Side-chain changes in a nanobody against Entamoeba Enhancer of yellow 2

The starting design was a nanobody (VHH) modelled against a largely helical surface of the Entamoeba transcription factor Enhancer of yellow 2. All structures and outcomes here were predicted by computer, and none has been tested in the laboratory.

Target sequence: MTTNLETNQVEYFVQNPASEAIVMKSYTKLSECGWRQYMIGKIGEDLRTLTESGVHPERLTEQKLEEIVQKHLDDFPPEIMNELMSDIIGFYEKA

Starting design: EVQLVESGGGTVQPGGSLRLSCEVSGTGFLILGMGWDRQAPGKQRELVATITNGGITNYADSVKGRFAISRDKDKNTVYLEMNNLKPEDTAVYYCDVLSYSLRRGAEVNSWGQGTQVTVSS

Co-folded model of the target and the binder:
């Protein structure tokens, strides 16, 4: 039985086995170049600063966490970005 | 949800110039990068130019030296300056945003209507 994919194209991408390979390739490259550890460190510094100012981590909204992460994305590796964009655009074109 | 509005297309003669704009809005996502792709009649979509949040650009070989991508970080707006246009550049141009959300993961958003660029004598 086939899954109905009409309601959410993003959910179709995430559940498709071919998309898993795209995601795992990018994840592996981000880990190997040190990007993952870099981000963990930068986010951790910001969270400690908020905690020291009296903001409890349990009260952080999803939006606030996204703002914290977003400000450190300037250094996202451009080769990995280009490859991921190209792979995802190609995936959706064939669908 | 990511919202995209492309503008700036039109008809120009060979050698002409156009400047495309794309305004990105919405909440609940992180932007990893932006870019432009295009689809000419009878051809597959191709990534034309990309720009990182830090301003590092990349271009398809077919447009290097003629096109320039830039962005306004304050407005989440990306631009494509197209110079020395050729008939081969005739296509619908789409704005791309590589985004990430905690609920949905990574996605490229290219759902805009696109903007037509026509280069003809």
């Amino acid at each position: 039985m086939t899954t109905n994919l009409e309601t959410n194209q993003v959910e179709y991408f995430v559940q498709n086995p071919a998309s898993e390979a795209i995601v795992m390739k990018s994840y592996t490259k981000l880990s190997e170049c040190g990007w993952r550890q870099y981000m963990i460190g930068k986010i951790g510094e910001d969270l400690r600063t908020l905690t020291e100012s009296g903001v409890h981590p349990e009260r952080l909204t999803e939006q606030k966490l996204e703002e914290i992460v977003q400000k450190h994305l300037d250094d996202f590796p451009p080769e990995i970005m280009n490859e991921l964009m190209s792979d995802i655009i190609g995936f959706y074109e064939k669908a | 949800e990511v919202q995209l509005v492309e503008s700036g297309g039109g008809t120009v003669q060979p050698g002409g110039s156009l400047r495309l704009s794309c305004e990105v809005s919405g909440t609940g996502f992180l932007i990893l990068g932006m870019g432009w792709d295009r689809q000419a009649p009878g051809k597959q979509r191709e990534l034309v130019a990309t720009i990182t949040n830090g301003g590092i650009t990349n271009y398809a070989d077919s447009v290097k030296g003629r096109f320039a991508i830039s962005r306004d970080k304050d407005k989440n707006t990306v631009y494509l300056e197209m110079n020395n246009l050729k008939p081969e550049d005739t296509a619908v141009y789409y704005c791309d945003v590589l985004s990430y959300s905690l609920r949905r993961g990574a996605e490229v958003n290219s759902w805009g209507q696109g903007t037509q660029v026509t280069v003809s004598s």

Residues are numbered sequentially along each chain, not by an antibody scheme. In CDR1, L30 lay against target E66, V69, Q70 and L73, and L32 against target L73 and F76. CDR2 covered target D74, P78, M81 and N82, while framework K73 formed a salt bridge with target D74. In CDR3, L98 rested on target M81, L84 and M85, and L102, R104 and V108 reached target E62, V10 and I88, respectively. This design served as the first lead.

1. Design 1, I51→R, ranked lower than the starting design. I51 in CDR2 had only grazed target M81, and the arginine variant could not be placed reliably on the target. This position usually points into a nanobody's core, so a long, charged side chain may have disturbed the support for CDR2.

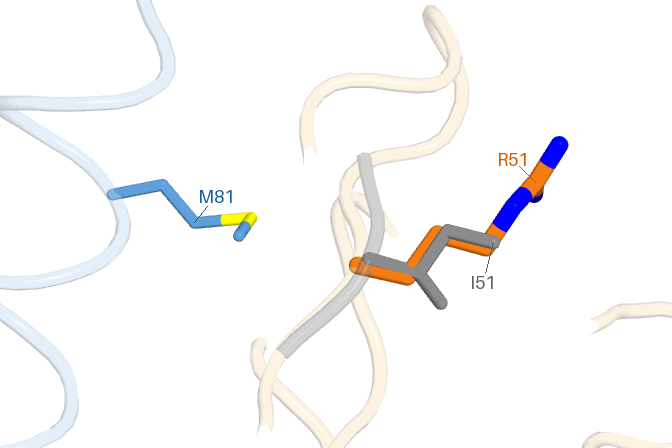
I51→R laid onto the earlier pose near target M81, with the old side chain in gray, the new one in orange and target residues in blue. These views use one predicted model apiece and draw its polar contacts as dashes; some don't hold up in repeat predictions, and the text doesn't count them.

2. With I51→P, predicted affinity fell sharply. The model gave no dependable complex, a loss that the faint contact with target M81 hardly explained. Proline lacks a backbone amide hydrogen and restricts the chain's shape, so it probably distorted the strand between binder T50 and T52, both of which touched the target.

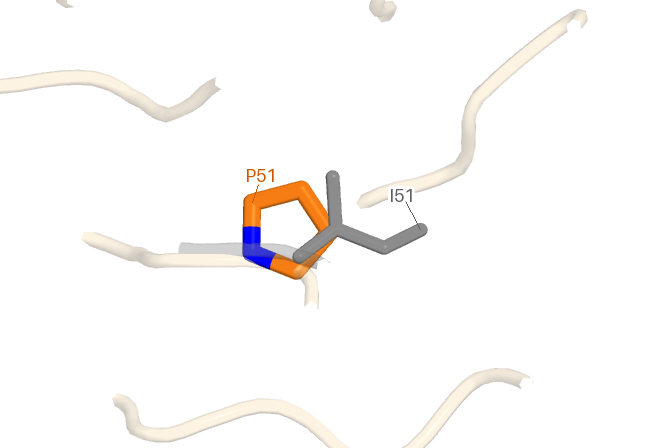
I51→P laid onto the earlier pose, with no target residue near enough to be drawn.

3. R104→G gave a much poorer predicted binder. This CDR3 arginine had leaned on target V10, and without it the binding arrangement was uncertain. Glycine removed the hydrocarbon stem that lets arginine pack against a valine, and it may also have loosened the loop.

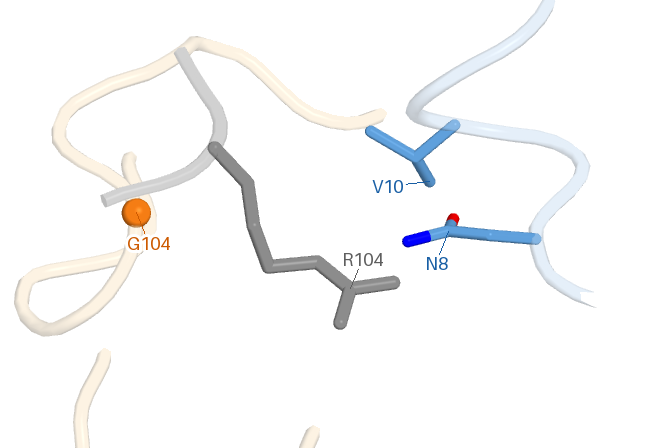
R104→G laid onto the earlier pose, beside target N8 and V10.

4. The predicted effect of I51→D was strongly negative. The light touch on target M81 gave way to a complex too uncertain to interpret. As with arginine and proline, the likely cost lay within the nanobody, where aspartate would put a charge in a normally hydrophobic place. The starting design remained the current lead.

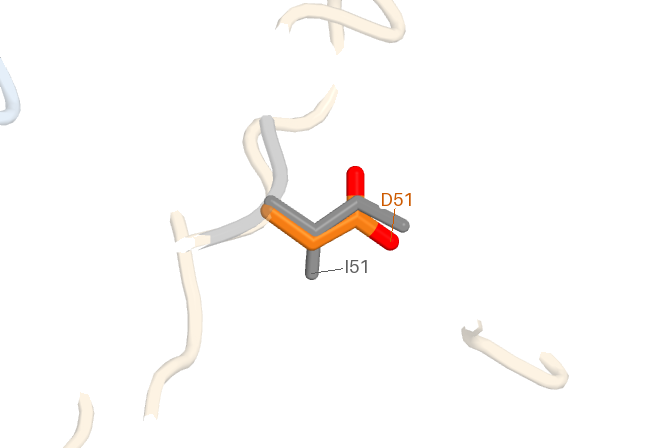
I51→D superimposed on the earlier pose, with no target residue within drawing range.

5. N53→W/L98→F/V108→F ranked far below the current lead. N53 in CDR2 had contacted target D74, while in CDR3 L98 had met target M81, L84 and M85 and V108 had met target I88. No reliable placement emerged afterwards. The larger aromatic side chains may have crowded the interface, but their separate effects could not be told apart.

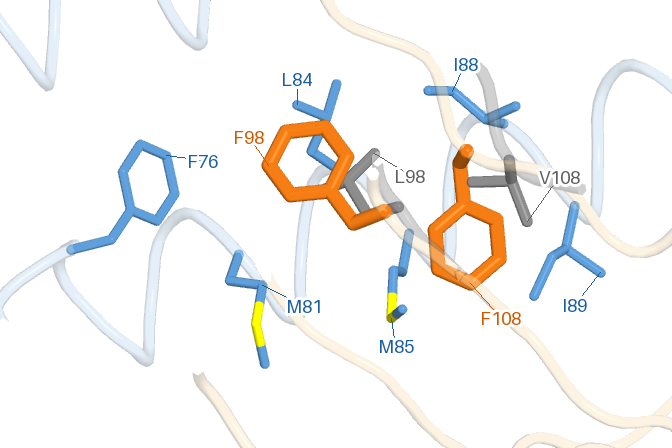
L98→F and V108→F laid onto the earlier pose, among target F76, M81, L84, M85, I88 and I89.

6. With S110→K, predicted affinity rose. The CDR3 serine had made no consistent contact, whereas lysine lay against target V10, presumably through its long hydrocarbon stem. Elsewhere, binder D96 met target M85, and binder R104 gained a salt bridge with target E11 and contact with target V14. The benefit may therefore have come partly from a resettling of CDR3. This design became the current lead.

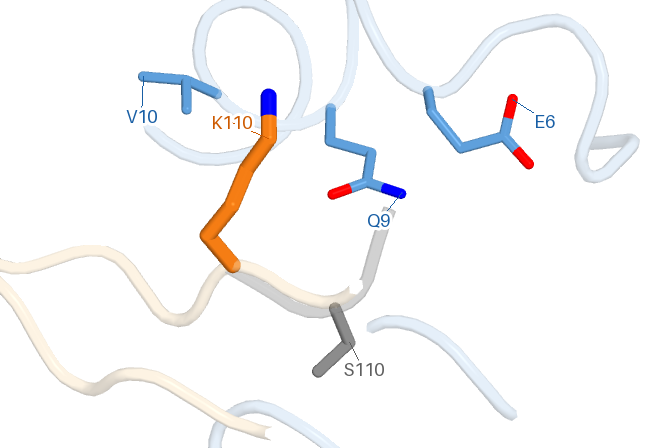
S110→K with the old binder laid onto the new pose, near target E6, Q9 and V10.

7. For G28→T/G35→D/I51→V, predicted affinity was much lower than for the current lead. In CDR1, the G28 backbone had hydrogen-bonded to target E66 and G35 had brushed target M85, while I51 in CDR2 had brushed target M81. The variant's contacts could not be established. Threonine may have altered the loop backbone, or aspartate may have brought charge to a hydrophobic surface, but no change was isolated.

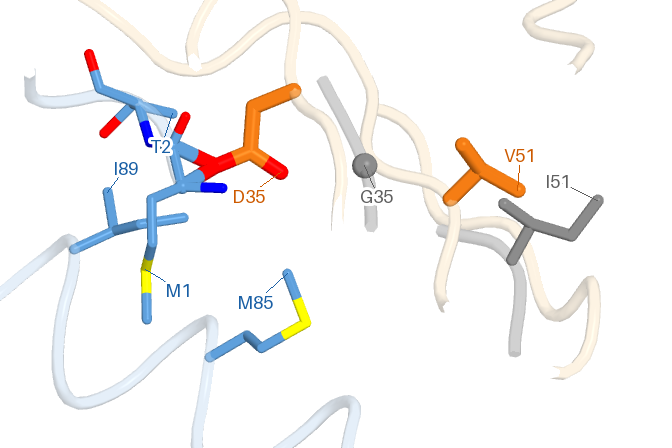
G35→D and I51→V, shown with target M1, T2, M85 and I89.

8. L102→Q had a strongly negative predicted effect. In the current lead this CDR3 leucine rested against target E66, and the glutamine variant found no convincing position. Glutamate has a nonpolar stretch below its charged tip, which leucine may have covered better than a polar amide could.

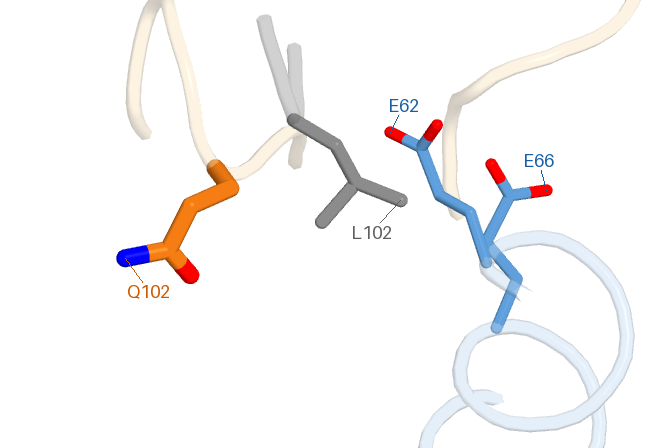
L102→Q laid onto the earlier pose, beside target E62 and E66.

9. Design 9, L32→W, was a much poorer predicted binder than the current lead. The CDR1 leucine had sat against target L73 and F76, and with tryptophan the complex was poorly defined. Both side chains are hydrophobic, which suggested that the larger ring was hard to accommodate in this sequence background.

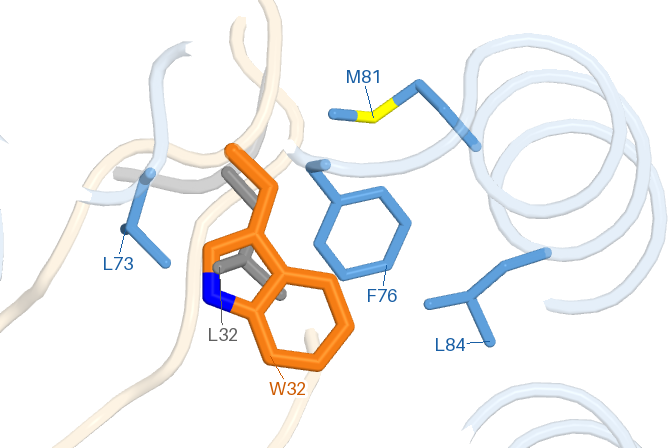
L32→W, shown with target L73, F76, M81 and L84.

10. After L30→S/T52→K/L98→F, predicted affinity fell steeply. Binder L30 had spanned target E66, V69, Q70 and L73, T52 had covered target P78 and M81, and L98 had met target M81, L84 and M85. With every CDR altered, no trustworthy arrangement remained. Serine offered less nonpolar surface, lysine added charge near hydrophobic residues and phenylalanine added bulk, so any of them could have contributed.

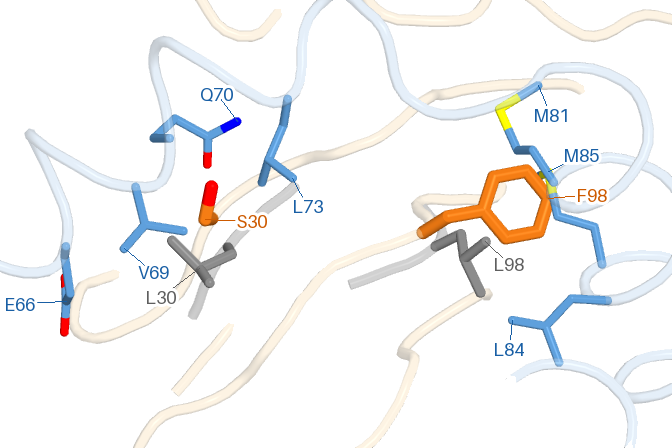
L30→S and L98→F laid onto the earlier pose, with target E66, V69, Q70, L73, M81, L84 and M85.

11. N109→L ranked higher than the current lead. The CDR3 asparagine had touched only target I88, while leucine kept that contact and extended to target M85 and I89. These residues formed a hydrophobic strip along one helix face, which plausibly suited leucine better than an amide. Although the salt bridge from binder R104 to target E11 was lost, the change was carried forward with K110.

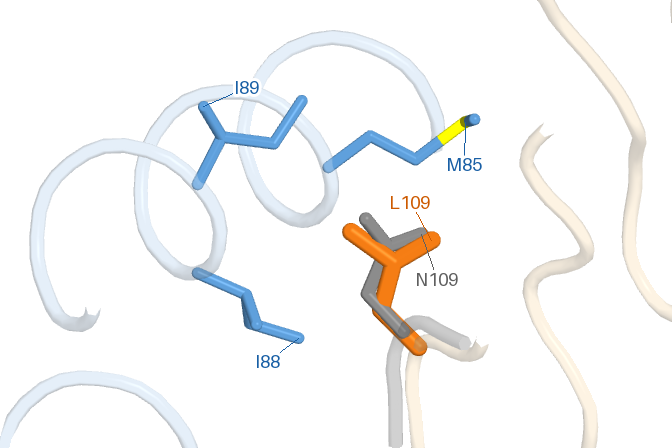
N109→L, shown with target M85, I88 and I89.

12. L32→W, now made in the lead containing L109, lowered predicted affinity greatly. Leucine had still contacted target L73 and F76, and the tryptophan variant again could not be positioned with confidence. The added packing at binder position 109 was evidently not enough to support the larger ring, and the current lead was retained.

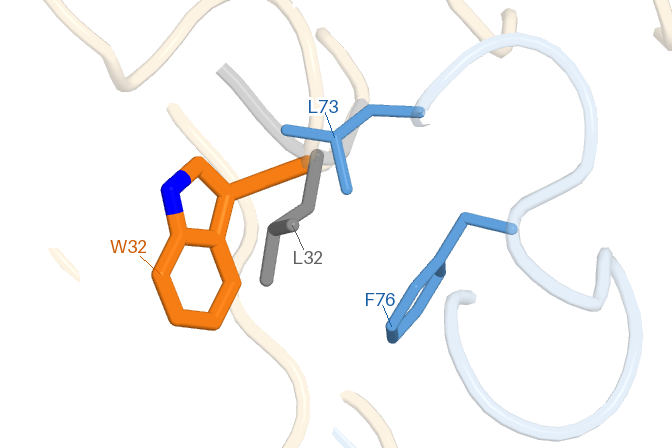
L32→W laid onto the earlier pose, beside target L73 and F76.

13. The predicted effect of I31→Y was strongly negative. I31 in CDR1 had hydrogen-bonded to target Q70 through its backbone, and the variant yielded no reliable interface. Tyrosine has the same backbone groups, so that contact alone did not explain the result. Its ring may have shifted the loop holding binder L30 and L32.

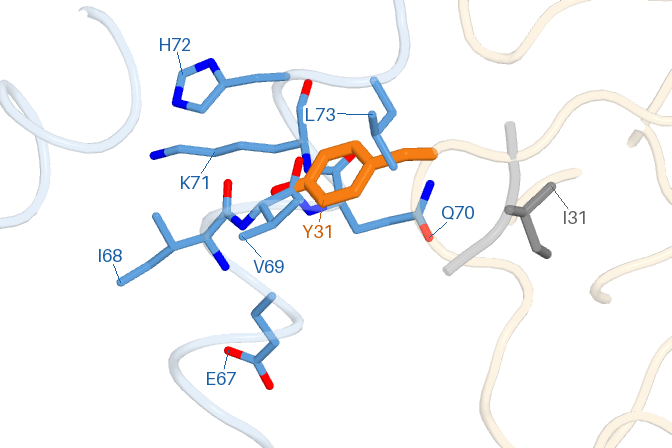
I31→Y laid onto the earlier pose, alongside target residues E67 through L73, including Q70.

14. N53→I ranked lower than the current lead. The CDR2 asparagine had contacted target L73 and D74, whereas isoleucine kept only D74. In the framework, contact with target I89 passed from L47 to R45. A small polar amide probably fitted beside the acidic target D74 better than a branched hydrocarbon, and N53 was retained.

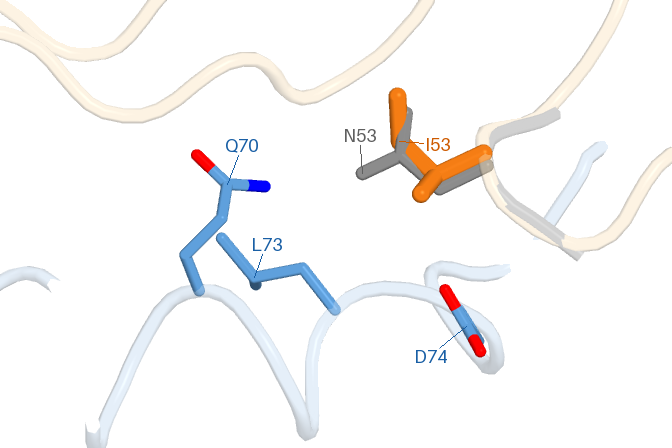
N53→I, shown with target Q70, L73 and D74.

15. L32→W/E107→V/V108→F produced a better predicted binder. W32 kept the leucine's contacts with target L73 and F76 and also reached target Y27, L30 and L84. In CDR3, E107 had lain against target L84, whereas V107 met target V23. F108 contacted target V10, as V108 had in the preceding lead, and binder R104 regained its salt bridge with target E11. Since tryptophan alone had twice ranked far lower, its fit appeared to depend on one or both CDR3 changes. Removing glutamate from beside target L84 may have opened a hydrophobic site for the ring, though no design tested this separately. All three changes were carried forward.

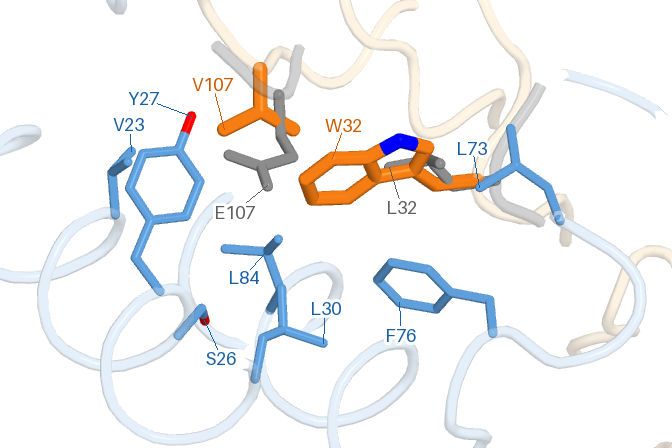
L32→W and E107→V, shown with target V23, S26, Y27, L30, L73, F76 and L84.

16. With L98→D, predicted affinity was far lower. The CDR3 leucine had nestled among target M81, L84 and M85, and the aspartate variant had no well-defined placement. This single change indicated the importance of the site, probably because a carboxylate would have to shed water there without finding a charged partner.

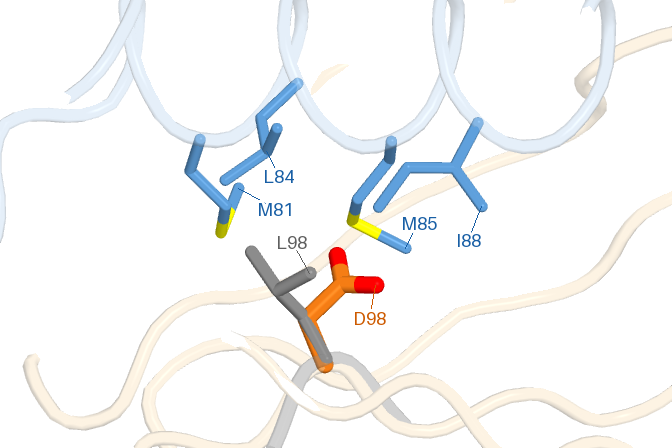
L98→D laid onto the earlier pose, among target M81, L84, M85 and I88.

17. For Y100→R, the predicted effect was positive. The CDR3 tyrosine had only skimmed target Y27, whereas arginine formed a hydrogen bond with it. Binder V107 also gained contact with target Y27, while framework L47 lost contact with target S86. Arginine's length and flexibility probably helped it bring a hydrogen-bond donor within reach, and the change was kept.

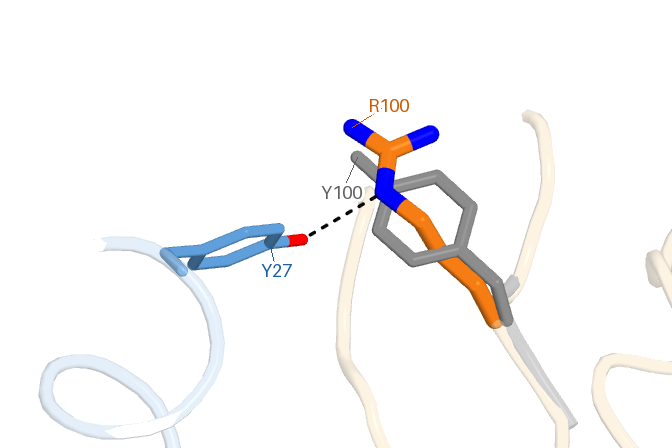
Y100→R, shown with target Y27.

Design 17 was the best overall. It carried L32→W/Y100→R/E107→V/V108→F/N109→L/S110→K, ranked far above the starting design and had a confidently predicted interface.

Final design: EVQLVESGGGTVQPGGSLRLSCEVSGTGFLIWGMGWDRQAPGKQRELVATITNGGITNYADSVKGRFAISRDKDKNTVYLEMNNLKPEDTAVYYCDVLSRSLRRGAVFLKWGQGTQVTVSS

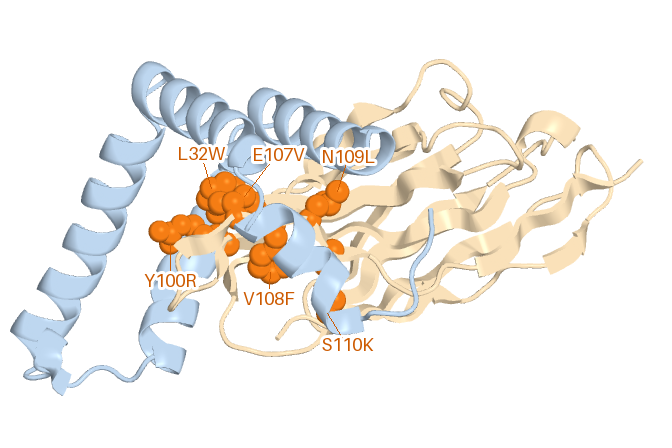
The whole final complex, with the target in pale blue, the binder in pale orange and side chains that differ from the start as orange spheres.

Taken together, the predictions favored hydrophobic coverage of the target's helices. Binder L30 lay over target V69 and L73, L98 over target M81, L84 and M85, and L109 over target M85, I88 and I89, with single changes supporting leucine at 98 and 109. Tryptophan at binder position 32 linked target Y27 and L30 with target L73, F76 and L84, but was favored only in the company of V107 and F108.

Around this patch, the predictions favored long basic side chains in CDR3: R100 for target Y27, R104 for target E11 and K110 for target V10. They also favored keeping L102 against target E62 and E66, and N53, which in the final design hydrogen-bonded to the backbone of target L73. They argued against charge or proline at binder position 51, aspartate at 98, glutamine at 102, glycine at 104, tyrosine at 31 and isoleucine at 53, and against adding tryptophan at 32 on its own.